# Editing a nanobody against an AlpA family regulator

The target is a bacterial AlpA family phage regulatory protein, or one domain of it: MSKANCIPETGLVRLDRIVGPNGLVPVSKSSWWAGIKTGRFPKPVKLGPRTTAWRIEDIRVLIERGAP

The starting nanobody, numbered sequentially like the target: DVQLVESGGGLVQAGGSLRVSCAASGRTSSLYSMGWFRQAPGKEREFVAAILLTTDSTYYADSVKGRFTISRDSAKNTVYLQMNSLKPEDTAVYYCAANTRRRFFGIRAAENYAYWGQGTQVTVSS

Predicted starting complex, target first:
């Protein structure tokens, strides 16, 4: 059963839905970017010059299996 | 500081339905996720389903997708597992588990869960 604040049906999610007080992944914003740099977290998809998102499937895999 | 109590287990015929519940009490504000694992005799404990308490995002083992639904009542700190189209291979003790923000990495791995209930038996007869 979906709720008003559930993950959108699209395959993309922006940073503020991933990290932060009520985000999908309980890490700081700085830890998130550091983990992307080291390969621990999934790389983003650029939607435009200043617009970055992540595939929800990559976020879900991270949540399910964890990061090394 | 967190206690989990399962209820609702029982005997059901194959093809039937059953709903199990897990009530959380104590210092529940630190919890990130709650979920269900199961263990059949002679087998290892396996992941069944989990729900993130912040976003209500849900996750399922492949063996139960489409048949089981995890949900919660945030007002009561209670998580439910609705089990439909039950099969004899679903027979197991079902354990409620909870994970915290500090110990989160990988919701499918039992070792990442800090709190566990006593288990409730679900038996599916053919």
């Amino acid at each position: 059963m979906s709720k008003a604040n559930c993950i959108p049906e699209t395959g993309l999610v922006r940073l503020d839905r991933i990290v932060g007080p009520n985000g999908l992944v309980p890490v700081s914003k700085s830890s998130w970017w550091a983990g992307i740099k080291t390969g621990r977290f999934p790389k983003p998809v650029k939607l435009g010059p200043r617009t970055t998102a992540w595939r929800i499937e990559d976020i879900r895999v991270l949540i399910e299996r964890g990061a090394p | 500081d967190v206690q989990l109590v399962e209820s609702g287990g029982g005997l059901v015929q194959a093809g039937g339905s059953l709903r199990v519940s897990c009530a959380a009490s104590g210092r529940t504000s630190s919890l990130y996720s709650m979920g269900w694992f199961r263990q059949a005799p002679g087998k290892e404990r396996e992941f069944v389903a989990a729900i993130l308490l912040t976003t209500d995002s849900t996750y399922y083992a492949d063996s139960v997708k489409g048949r089981f639904t995890i949900s919660r009542d945030s007002a009561k700190n209670t998580v439910y597992l609705q089990m439909n189209s039950l099969k004899p291979e679903d027979t197991a003790v079902y354990y409620c588990a909870a994970n915290t923000r500090r110990r989160f990495f990988g919701i499918r791995a039992a070792e990442n869960y800090a709190y566990w209930g006593q288990g409730t038996q679900v038996t599916v007869s053919s």

Every structure and every change in binding described here is a computed prediction, and none is a measurement.

## Nonpolar contacts in CDR2 and CDR3

The nanobody's L52, in CDR2, rests against I63 on a target helix. Can L52→M do the same job? The variant comes out far behind in the prediction, and the model cannot place it reliably. Methionine is also nonpolar, but its longer, more flexible chain may fit less well than leucine's compact branch.

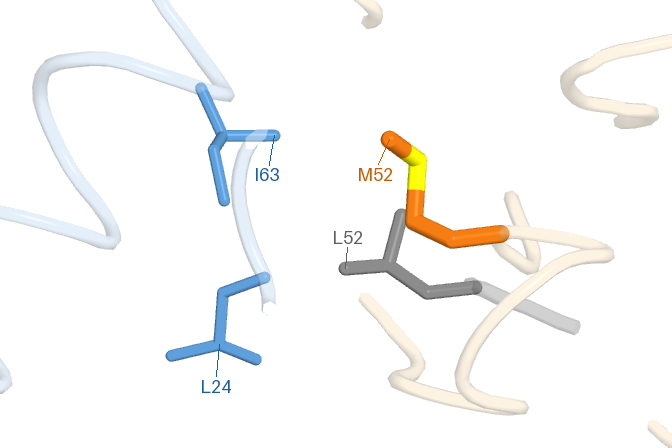
L52→M near L24 and I63, with the old side chain gray, the new one orange and target residues blue. Throughout, dashed lines are the polar contacts of just the one model drawn; some don't hold up in repeat predictions, and the text doesn't count them.

In CDR3, F104 lies against the target's loop residues V25 and P26. What happens when F104→D trades the ring for a small acid? The modelled interaction gets much stronger, and this design becomes the incumbent, the base for further edits. D104 makes no lasting contact with the target, but its neighbor F105 gains contacts with P26 and I63. Removing one ring may let the other settle in.

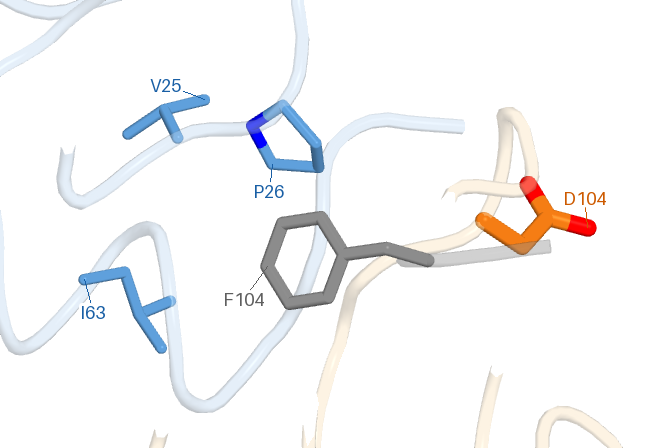
F104→D beside the target's V25, P26 and I63.

## Along the target's loops

Y32, in CDR1, touches the target's P26 and hydrogen-bonds to the backbone of L24. How does Y32→F, which removes only the hydroxyl, compare? It is predicted to bind far more weakly than the incumbent. The ring still meets P26, but the hydrogen bond is gone, suggesting that this bond helps anchor the target loop.

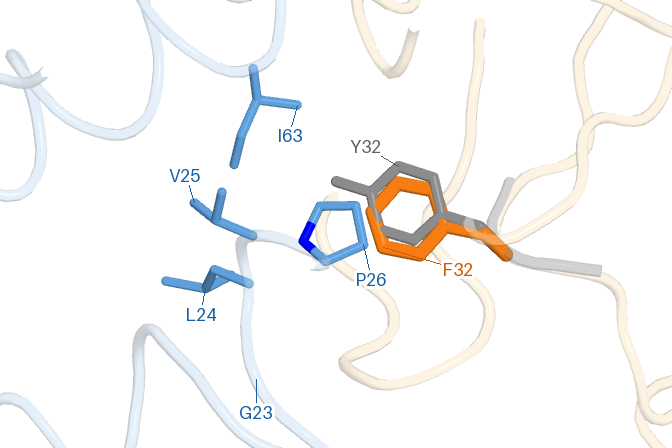
Y32→F with target residues G23 to P26 and I63.

G106, in CDR3, only grazes the target from I63 to G66, where the helix ends. What does adding a side chain with G106→H do? The design underperforms badly in silico. H106 reaches the target's G66, but the nanobody's F105 loses G66 and A67, and its R101 loses P26. The added bulk probably disturbs the seating of CDR3.

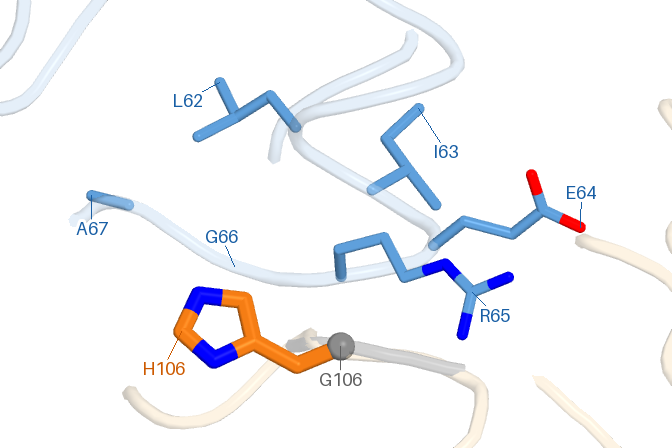
G106→H alongside target residues L62 to A67.

## The helix from R60 to E64

Y59, in CDR2, spans the target's R60, I63 and E64. Would Y59→K, offering a positive charge near E64, suit this surface? It scores far below the incumbent, with no dependable binding pose. Lysine lacks the broad ring that covered these residues, and the nearby R60 may repel it.

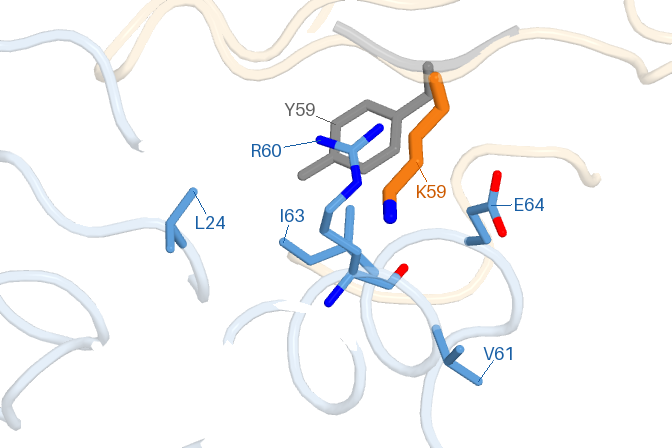
Y59→K laid onto the earlier design's pose, near target residues R60, I63 and E64.

What about Y59→V, which puts a small nonpolar group against the same three residues? The modelled interaction gets much weaker. V59 touches only E64, the backbone of the nanobody's T58 loses its hydrogen bond to R60, and F105 loses I63 and A67. Valine seems too short to span this face of the helix.

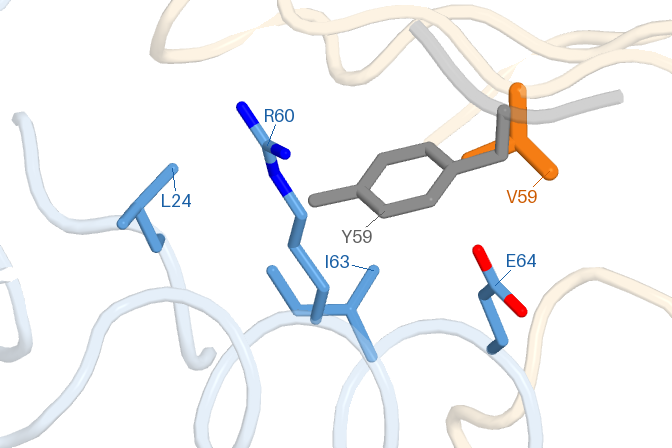
Y59→V with the target's L24, R60, I63 and E64.

I107, in CDR3, lies against the target's I63 and E64 and forms backbone-to-backbone hydrogen bonds with both. How does the smaller, more polar side chain of I107→T fare? It comes out far behind in the prediction, and its placement is uncertain. A likely reason is that a hydroxyl is a poor partner for the nonpolar I63.

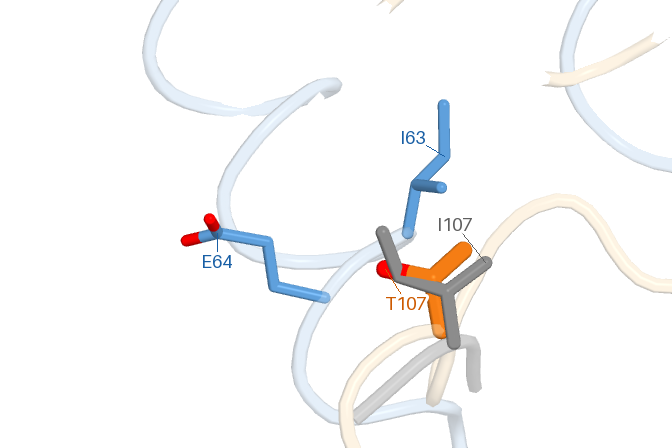
I107→T laid onto the earlier design's pose, beside the target's I63 and E64.

Could Y59→N replace the ring's contacts with the target's R60, I63 and E64 using a polar amide? Predicted binding is far weaker, and no trustworthy pose emerges. Asparagine can form hydrogen bonds, but probably offers too little surface to cover the helix.

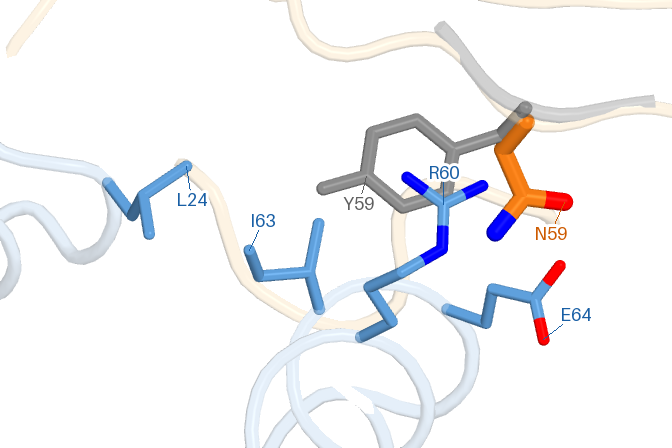
Y59→N laid onto the earlier design's pose, near target residues R60, I63 and E64.

What does I107→V do, shortening by one carbon the side chain that meets the target's I63 and E64? It outperforms the incumbent in silico and takes its place, so D104 and V107 both carry forward. V107 keeps the backbone bonds and the I63 contact, while giving up the side-chain contact with E64. The contacts do not explain the gain. Still, valine and threonine are similar in size, so their opposite outcomes suggest that this position needs a nonpolar group.

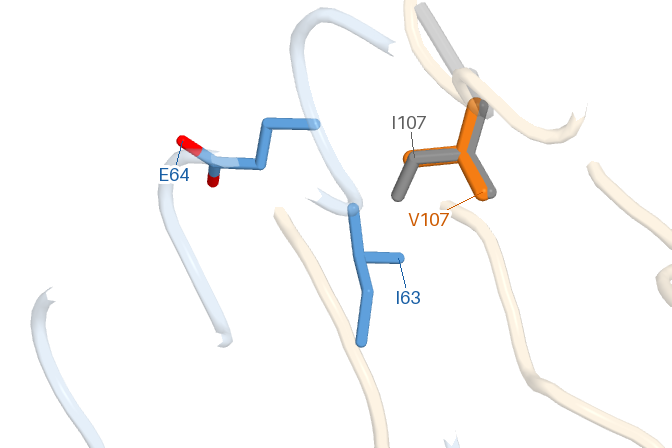
I107→V against the target's I63 and E64.

Next door, R108 holds the target's E64 through a salt bridge, side-chain packing and a backbone hydrogen bond. Can the neutral amide of R108→N stand in? This variant scores far below the new incumbent, and the model finds no convincing arrangement for it. Asparagine has neither arginine's charge nor its reach, and losing the salt bridge is a plausible cause.

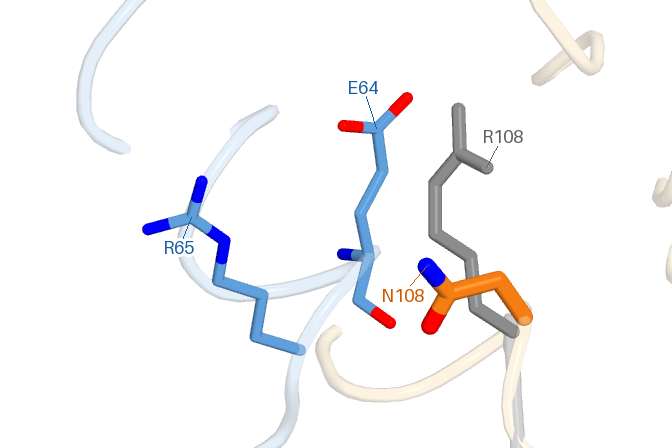
R108→N laid onto the earlier design's pose, near the target's E64 and R65.

## Between the helix and the loops

The nanobody's L52 now touches both L24 and I63 of the target. How does a larger nonpolar group, from L52→F, fit between them? The modelled interaction gets far weaker, with no reliable pose. As with methionine, being hydrophobic is not enough, and the space appears to favor leucine's shape.

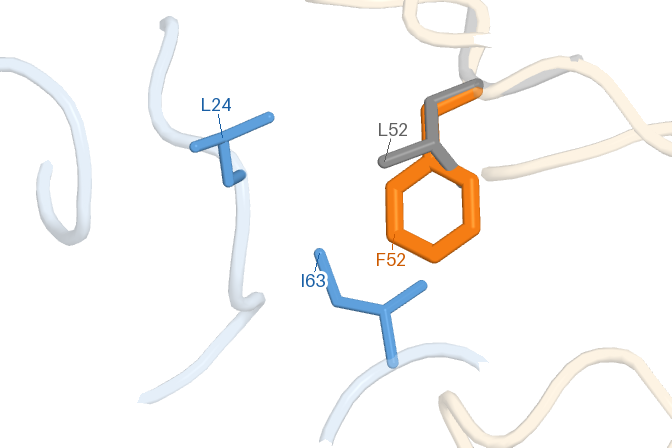
L52→F laid onto the earlier design's pose, with the target's L24 and I63.

F105 sits among the target's V25, P26, F41, L62, I63, G66 and A67. What follows when F105→Y adds a hydroxyl? The design is predicted to bind much more weakly. Y105 keeps V25, P26, L62 and G66 but loses F41, I63 and A67. This largely nonpolar pocket probably cannot accommodate the hydroxyl without displacing the ring.

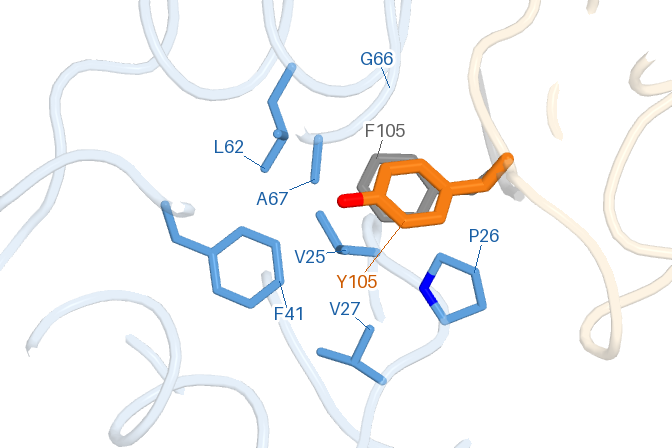
F105→Y with the old binder laid onto the new pose, among target residues including V25, P26, F41 and L62.

And F105→V, which offers that same pocket a smaller nonpolar group? It underperforms the incumbent by a wide margin in silico. V105 reaches only P26, L62 and G66, while in CDR2, L52 loses the target's L24 and T54 loses N22. Valine likely leaves the pocket underfilled, with effects that spread across the interface.

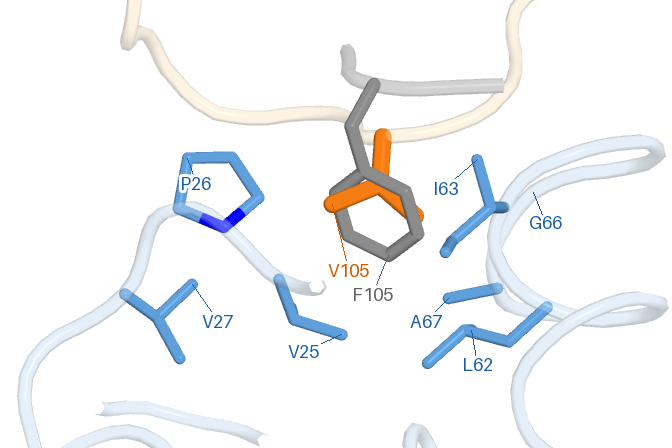
F105→V among target residues including V25, P26, L62 and G66.

## CDR2 beside R60 and L24

Y59 still covers the target's R60, I63 and E64. Does Y59→V behave differently with V107 in place? It again comes out far behind in the prediction. V59 touches only E64, T58 loses its backbone bond to R60, and F105 loses F41 and I63. The repeated pattern suggests that tyrosine also supports contacts beyond its own.

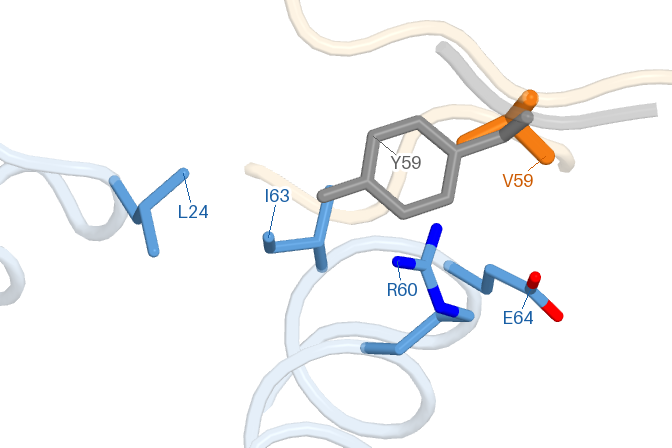
Y59→V beside the target's L24, R60, I63 and E64.

In the incumbent, S57 only brushes the target's L24 and R60. What difference does the extra methyl group of S57→T make? The modelled interaction gets much weaker. T57 makes only faint contacts, now including the target's I7. Meanwhile L52 loses L24, and T54 loses both N22 and its hydrogen bond to the G23 backbone. The added branch may shift CDR2 away from the target loop.

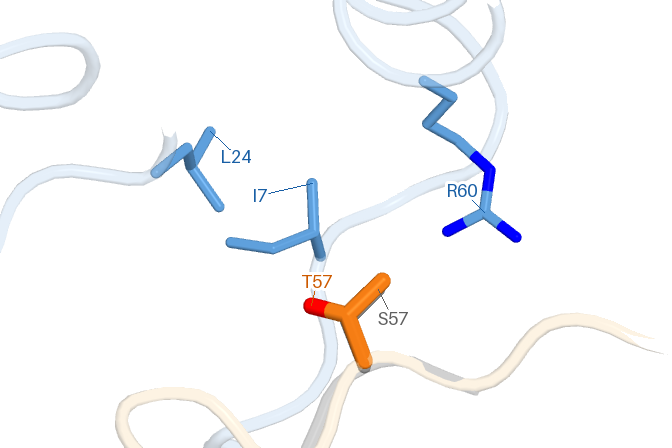
S57→T with the old binder laid onto the new pose, near the target's I7, L24 and R60.

Can another aromatic ring, from Y59→H, take over against the target's R60, I63 and E64? The variant scores far below the incumbent. Yet H59 touches all three and adds a hydrogen bond to E64, so the contacts alone do not account for the result. Tyrosine's larger, less polar ring may simply cover the helix better.

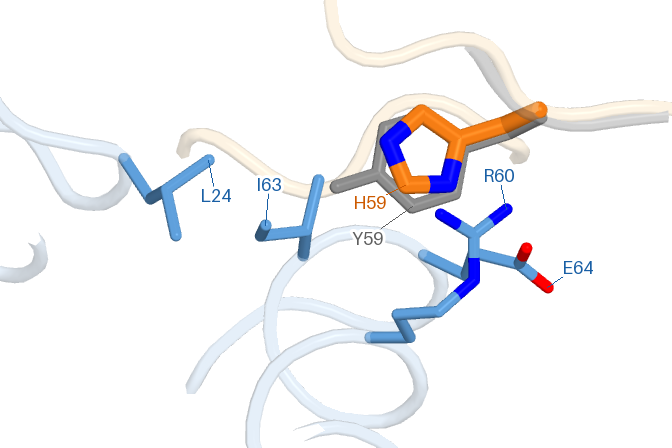
Y59→H with the target's L24, R60, I63 and E64.

How does L52→M fare in this incumbent, where the leucine bridges the target's L24 and I63? Once more, predicted binding is far weaker. M52 keeps only I63. The nanobody's Y32 and T54 lose their hydrogen bonds to the backbones of L24 and G23, and T54 also loses N22. Leucine's shape probably helps hold the nanobody against this loop.

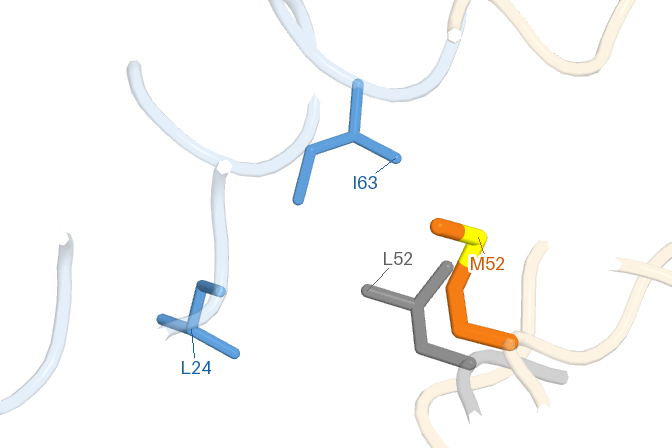
L52→M beside the target's L24 and I63.

## What the target favors

The best design carries F104→D/I107→V. It comes out far ahead of the start in the prediction, and its interface is modelled with confidence.

Its sequence is: DVQLVESGGGLVQAGGSLRVSCAASGRTSSLYSMGWFRQAPGKEREFVAAILLTTDSTYYADSVKGRFTISRDSAKNTVYLQMNSLKPEDTAVYYCAANTRRRDFGVRAAENYAYWGQGTQVTVSS

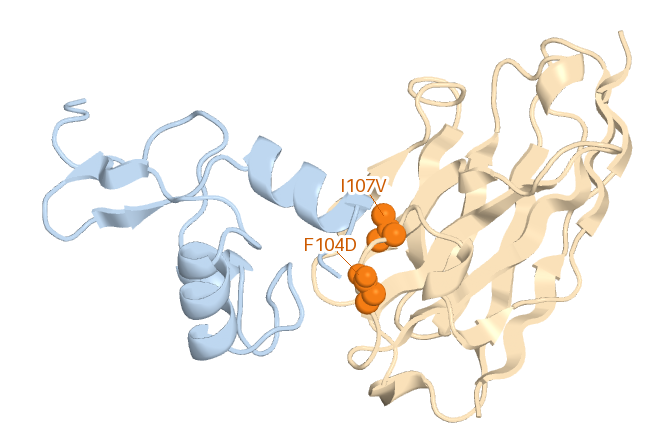
The final complex, with the target pale blue, the nanobody pale orange and the changed side chains as orange spheres.

The predictions favor a nanobody that grips both the target's N22 to P26 loop and its R60 to E64 helix. Between them, F105 fills a mostly nonpolar pocket, and L52 bridges L24 and I63. Along the loop, Y32 needs its hydroxyl to bond to the target backbone, with T54 adding a second such bond and T55 touching G23 and L24.

Along the helix, the predictions favor the broad tyrosine ring at 59, a compact nonpolar valine at 107 and a long, positive arginine at 108 to pair with E64. The backbones of T58, V107 and R108 supply further hydrogen bonds.

Around these anchors, small residues do better in the models: serine at 57, glycine at 106, and aspartate in place of phenylalanine at 104. The edits to avoid are those that add bulk at 57 or 106, put a hydroxyl at 105 or 107, shrink 59 or 105, reshape 52, or remove the hydroxyl at 32 or the charge at 108.